# Designing a minibinder against a Pseudoalteromonas MobA-like protein

The target is a MobA-like NTP transferase domain-containing protein from Pseudoalteromonas.

Target sequence: MSVSNHIHYGLVLAGGRSSRMGTDKAMLVKGNVNLLENAQVCLSTSLCKQVLISRNTEQGIRDRYQDKGPLAGIEAALEHIPNGAWLSILPVDMPLIRSSDLIQLQKTAQESQNAVYFESHMLPCIVKVTEDLKIFLKDALDGKFKNSIYAMLKTQNAQTLVQGEPLYLTNANTPNDWQAVKTHF

Starting binder: NFKGLSEEDREIFLESAADYLYAAVRSGSKKKVKKILKLIKEVKENPFTKKEVKKVLKEMKKIVKQ

In silico complex, binder last:
Amino acid sequence: MSVSNHIHYGLVLAGGRSSRMGTDKAMLVKGNVNLLENAQVCLSTSLCKQVLISRNTEQGIRDRYQDKGPLAGIEAALEHIPNGAWLSILPVDMPLIRSSDLIQLQKTAQESQNAVYFESHMLPCIVKVTEDLKIFLKDALDGKFKNSIYAMLKTQNAQTLVQGEPLYLTNANTPNDWQAVKTHF
Amino acid sequence: NFKGLSEEDREIFLESAADYLYAAVRSGSKKKVKKILKLIKEVKENPFTKKEVKKVLKEMKKIVKQ
Repeated sequence: MSVSNHIHYGLVLAGGRSSRMGTDKAMLVKGNVNLLENAQVCLSTSLCKQVLISRNTEQGIRDRYQDKGPLAGIEAALEHIPNGAWLSILPVDMPLIRSSDLIQLQKTAQESQNAVYFESHMLPCIVKVTEDLKIFLKDALDGKFKNSIYAMLKTQNAQTLVQGEPLYLTNANTPNDWQAVKTHF
Repeated sequence: NFKGLSEEDREIFLESAADYLYAAVRSGSKKKVKKILKLIKEVKENPFTKKEVKKVLKEMKKIVKQ
């Protein structure tokens, strides 16, 4: 049985070291929602049929390579996603991201058959789940290649889109970032 | 599989569903969130017509208002 070229899964990157703000960033509150919930809502109202969570808790998918950054979260999640599906990867530190931004990336990936991300913001990104991607991730985590989102996207021949409204791609990585973002809630 | 809807109708559904899902999350009710997520999944996985999708959106609105 072949996997449809239009099947999408989502992954929230909410793993341990992503809590650089002195606390778990996933639990920061945007009104009555936390950033983990915000990311899940965004992916759940995009083209994704299912949303997975990369998080070292009972409810999340645990990394298999400890302390190896976001590629470890992606690597662990691929065991739950059939080859041939698209994967949308969204970190929790983008509190203003919209489902329409994700749909734009998803439609572009389907049309072009390439991985896609917004220019200057390597996340969120859309990648196709393949054996080659799985091999790259294991090799990068084993130290054979650069362990970075950029390296992954380069091996996937990713293309970029220009976001005309870059406000929605704002990262909240410091307390000052968080205060600035809150003015738009 | 969304096969019962045009691309435009899928996007309209997703936009409306996002509004209801966000409202449910803001309410703090995990029960409302679970119900709305279930309805979104059902529309995504079945060949719903435009008319049937409108009924699903009305149900989401009712859930949020409870």

All structures and outcomes here are computed predictions, not laboratory measurements.

## The middle of the binder's first helix

The first design combines A18G, R26Y and I40E. The binder's A18 rests on target T45, R26 hydrogen-bonds to the backbone of target N32, and I40 grazes target S44 and T45. Predicted affinity falls sharply, and no reliable binding arrangement emerges. Glycine may loosen the helix, but any of the replacements could be responsible, and the starting binder remains the current lead.

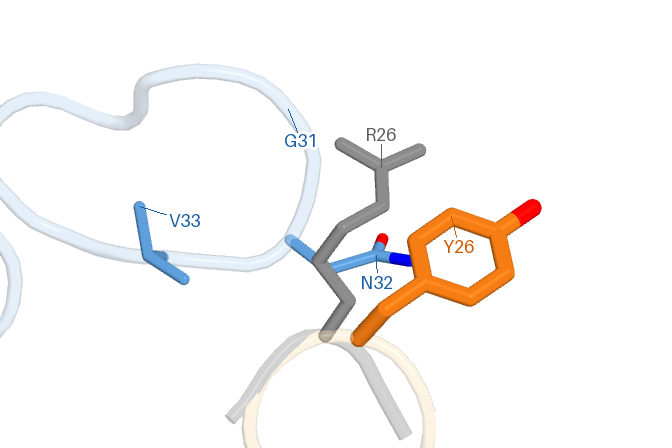
R26Y overlaid on the earlier pose near target G31, N32 and V33, with the old side chain gray, the new one orange and target residues blue. Here and below, any dashes link polar atoms that lie close in one sampled model; the text goes by what most predictions agree on, which may be fewer bonds.

## The patch around target T45, S46 and I103

Next come L14W and E45K. The binder's L14 nestles against target T45, S46 and I103, while its E45 only brushes target K49. The pair ranks worse and is dropped. Its placement is uncertain; tryptophan may be too bulky for the space leucine fills.

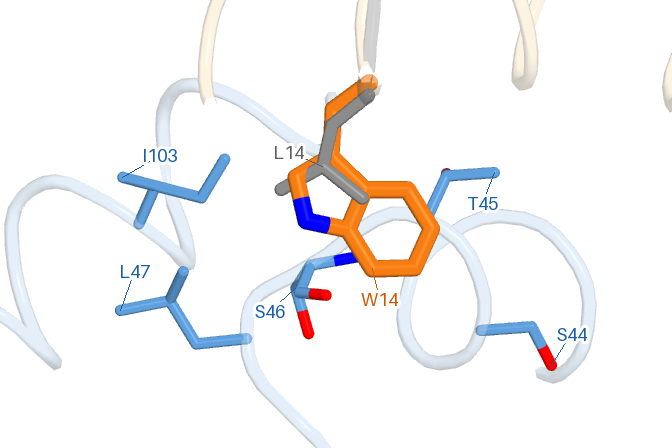
L14W overlaid on the earlier pose, among target S44, T45, S46, L47 and I103.

L14E changes the same leucine, this time with I40V, at the binder position that skims target S44 and T45. This design is expected to be a much weaker binder and is set aside. It has no dependable pose, plausibly because a carboxylate is costly to bury against a methyl-rich patch.

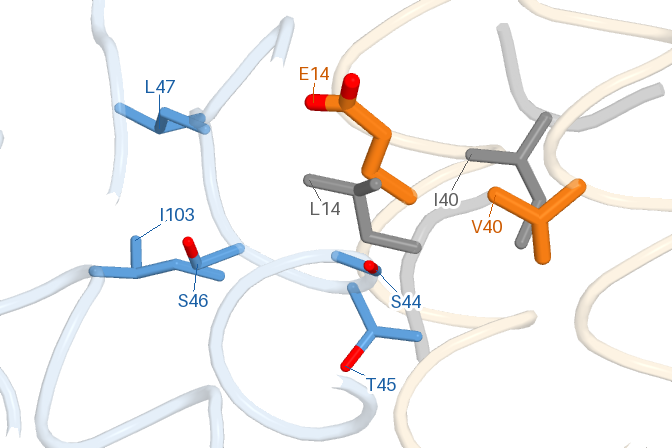
L14E and I40V beside target S44, T45, S46, L47 and I103.

L14V and E45L revisit the leucine on that patch and the glutamate near target K49. Together they are predicted to impair binding greatly, so the current lead stands. The docking is again unresolved. Valine is hydrophobic, but it is shorter than leucine and less comfortable in a helix, and either property could matter.

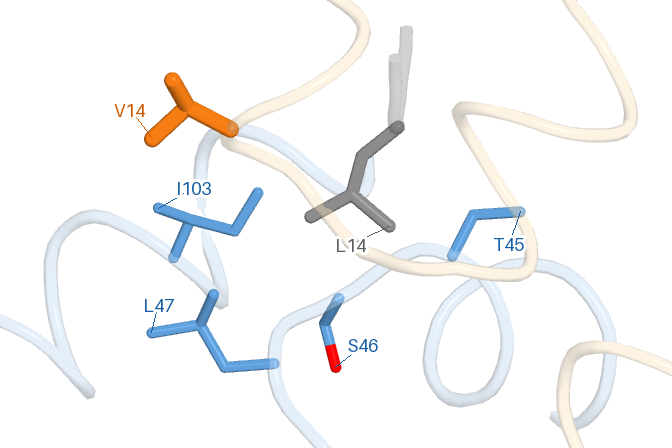
L14V overlaid on the earlier pose, next to target T45, S46, L47 and I103.

## Target K107 and T45

E7D shortens a binder glutamate that forms a salt bridge with target K107, and I40T alters the light contact with target S44 and T45. The design ranks better and becomes the current lead. D7 now only grazes target K107, and T40 target S44. Farther away, binder Y22 gains contact with target K30 and a hydrogen bond to target N38, while binder R26 bonds to the target's K30 backbone. The benefit may come from a small shift in how the helix sits.

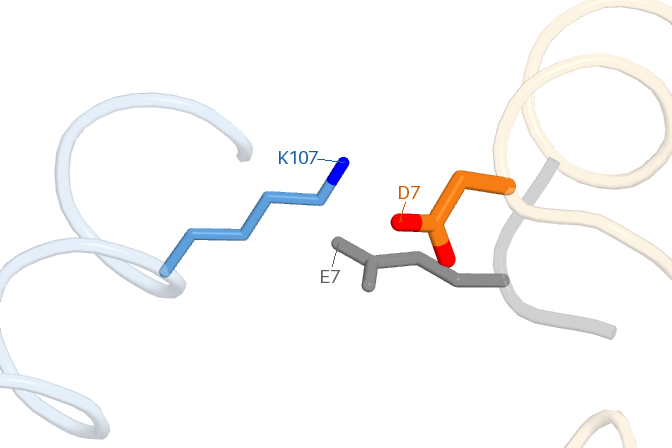
E7D beside target K107.

The next design pairs A18I, at the alanine lying on target T45, with E45Y, at the glutamate that started out near target K49. Predicted affinity drops steeply, and neither replacement is kept. The binder cannot be placed with confidence. Isoleucine branches close to the backbone, which may crowd the target's threonine.

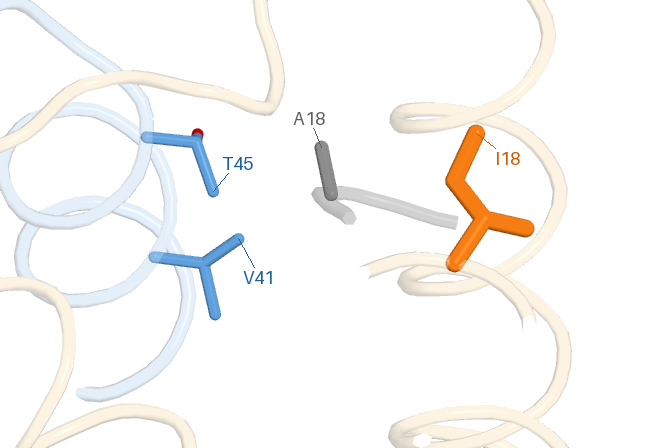
A18I overlaid on the earlier pose, facing target V41 and T45.

E11V removes another binder salt bridge to target K107, and E59K reverses a charge on the third helix, which has no lasting target contact at that position. The combination is predicted to improve binding greatly and takes over as the current lead. V11 lightly touches target I103 and K107, while K59 stays clear. A nonpolar residue may suit the neighborhood of target I103, but such faint contacts do not explain so large a gain.

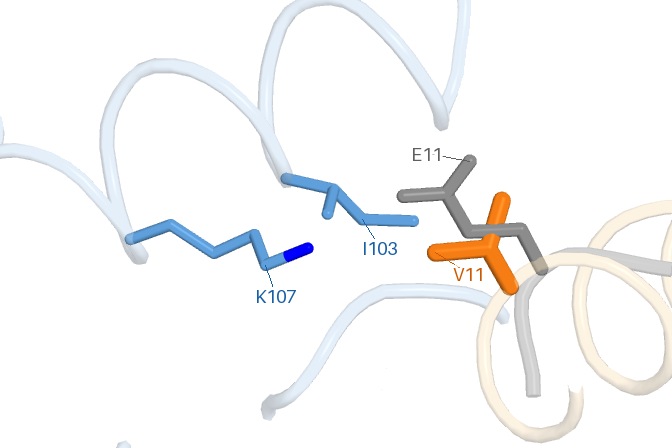
E11V near target I103 and K107.

## From target T45 toward V33

N1Q changes the binder's first residue, which makes no steady target contact, and A18R replaces the alanine on target T45. This design ranks far worse and is discarded. No trustworthy pose shows why, though a long, charged side chain may be hard to fit in these surroundings.

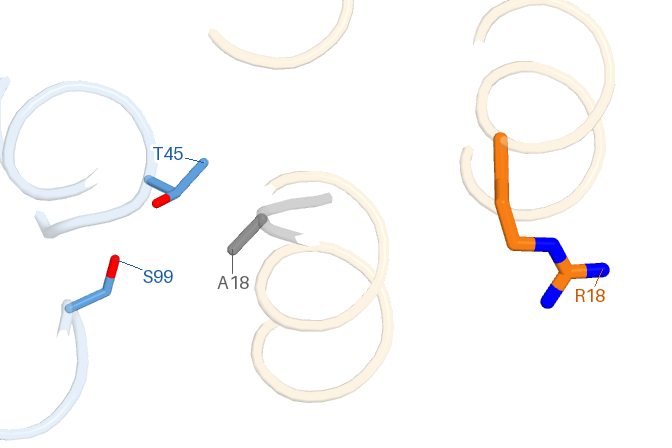
A18R overlaid on the earlier pose, near target T45 and S99.

A18R appears again, now with F2M and Y22L. The binder's F2 brushes target L47, and its Y22 hydrogen-bonds to target K30 and N38 while lying against K30, V33 and V41. Predicted affinity rises, and all three replacements enter the current lead.

M2 still brushes target L47, R18 rests on target T45, and L22 keeps the nonpolar contacts with target V33 and V41. Binder R26 loses its hold on target K30 and G31, but D7 forms a salt bridge with target K107 and V11 settles against target S100 and I103. Binder positions 18 and 22 are a helical turn apart, so the smaller leucine may make room for arginine. That would fit both A18R results, although no design isolates the effect.

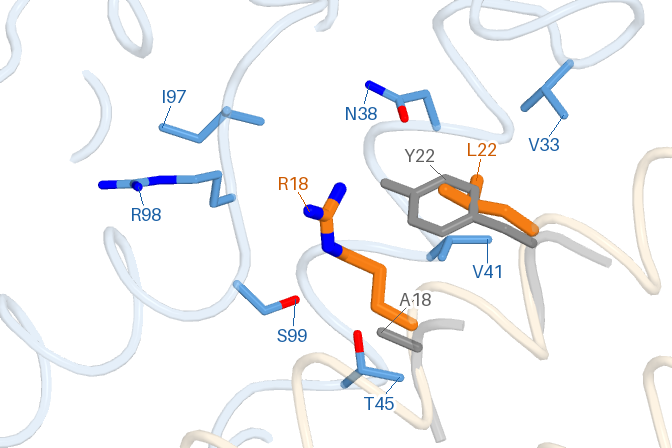
Y22L and A18R with target V33, N38, V41, T45, I97, R98 and S99.

R18M swaps the arginine on target T45 for methionine, alongside K62E at a binder position with no stable target contact. The result is expected to be a far weaker binder and is not carried forward. Its position on the target is uncertain. Methionine offers length without a polar tip, which may not be enough here, though the distant charge reversal could also contribute.

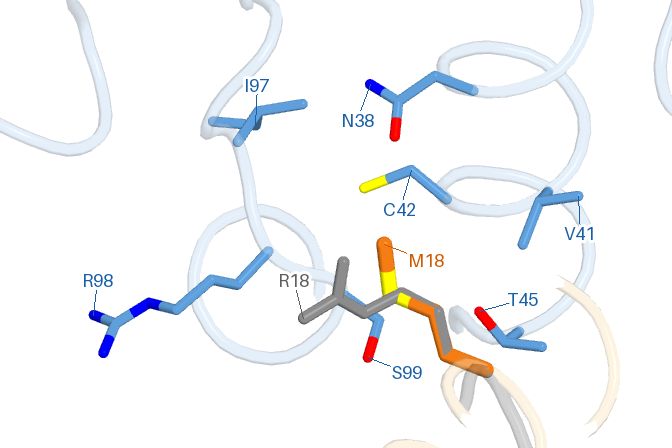
R18M among target N38, V41, C42, T45, I97, R98 and S99.

## The target backbone from S44 to C48

R18K changes the same arginine, and K44N replaces a binder lysine that hydrogen-bonds to the backbone of target S44, S46 and C48. The design ranks much worse, leaving the current lead in place.

K18 touches target C42 and T45 and bonds to the target's I97 backbone, and binder K41 reaches the target's K49 backbone. However, N44 bonds only to target S46, and binder E15 no longer lies against target S100. The likely cost is the loss of lysine's long reach and charged tip at position 44, which suit a cluster of backbone carbonyls, but R18K may share the blame.

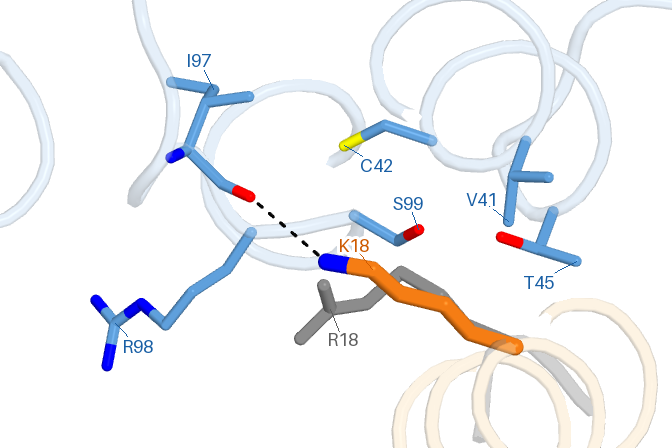
R18K with target V41, C42, T45, I97, R98 and S99.

## Target S99, S100 and the valines V33 and V41

E15A and A17L come next. The binder's E15 hydrogen-bonds to the backbone of target S99 and S100 and also to S100 itself, while A17 skims target T45. Predicted affinity falls a long way, and both are dropped. No clear pose remains. Glutamate suits the exposed backbone NH groups at the start of a target helix, and alanine cannot accept those bonds; leucine may also crowd target T45.

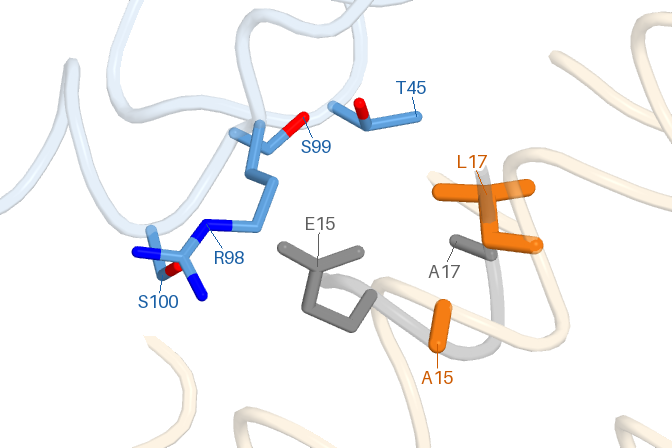
E15A and A17L near target T45, R98, S99 and S100.

V11A trims the binder valine on target S100 and I103, while L22W enlarges the leucine on target V33 and V41. The pair is predicted to impair binding severely and is not retained. With the docking unresolved, a gap at one site and crowding at the other are both plausible.

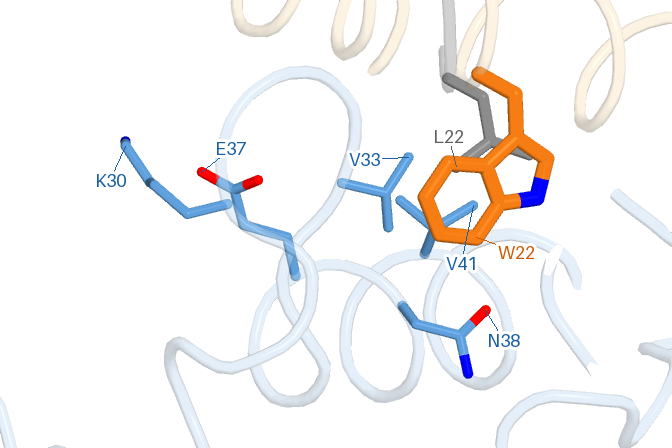
L22W beside target K30, V33, E37, N38 and V41.

L14I, E15K and R18E alter the binder's contacts with the target's I103 patch, S99–S100 backbone and T45, respectively. This design ranks far worse, and the current lead is unchanged. It yields no convincing arrangement. Lysine cannot accept the hydrogen bonds glutamate did, but the reshaped side chain at 14 and the reversed charge at 18 may hurt too.

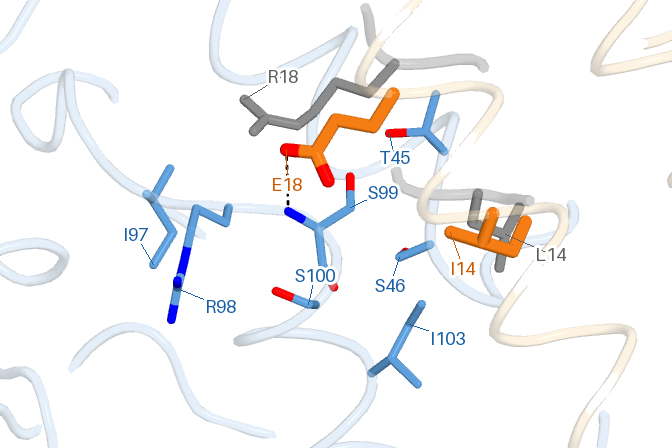
R18E and L14I with target T45, S46, I97, R98, S99, S100 and I103.

Another design combines V11G, L21R and L37M. The binder's V11 sits on target S100 and I103, L21 covers target V41, and L37 grazes target S44. It is expected to be a much weaker binder and is set aside. Its pose is unreliable, perhaps because glycine removes a contact and weakens the helix while arginine puts charge on a nonpolar spot.

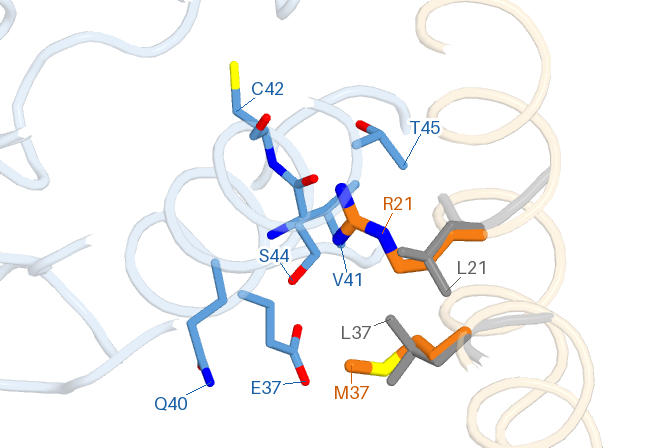
L21R and L37M overlaid on the earlier pose, near target E37, Q40, V41, C42, S44 and T45.

## What this target wants

The best design carries F2M, E7D, E11V, A18R, Y22L, I40T and E59K. It ranks far better than the starting binder, and its interface is predicted with confidence.

Final binder: NMKGLSDEDRVIFLESARDYLLAAVRSGSKKKVKKILKLTKEVKENPFTKKEVKKVLKKMKKIVKQ

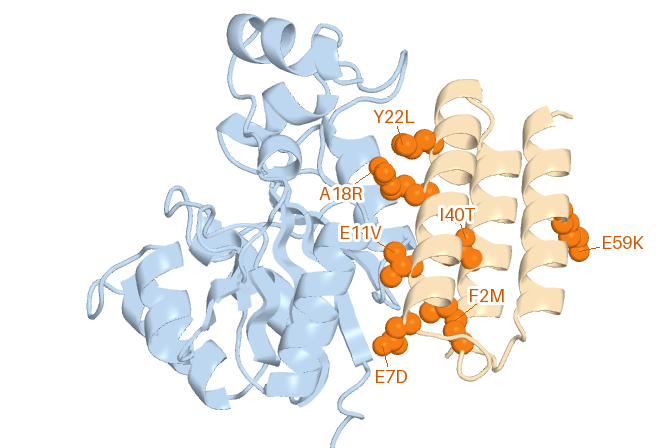
The whole final complex, with the target pale blue, the binder pale orange and side chains that differ from the start as orange spheres.

The predictions favor a first helix with a stripe of medium-sized nonpolar side chains: V11 on target S100 and I103, L14 on target T45, S46 and I103, and L21, L22 and V25 across target V33 and V41. Every design that replaces L14 ranks worse, though always with other replacements present.

Around that stripe, they favor a hydrogen-bond acceptor, E15, at target S99 and S100, and a long donor, K44, at the backbone of target S44, S46 and C48. Binder D7 pairs with target K107, although binder R10 puts a like charge nearby. Arginine at binder position 18 is favored over target T45 only in the company of M2 and L22.

The predictions argue against glycine on the binding face, tryptophan at binder positions 14 or 22, charge at 14 or 21, and giving up E15 or K44. Because every design changes several residues, these preferences remain inferences from combinations.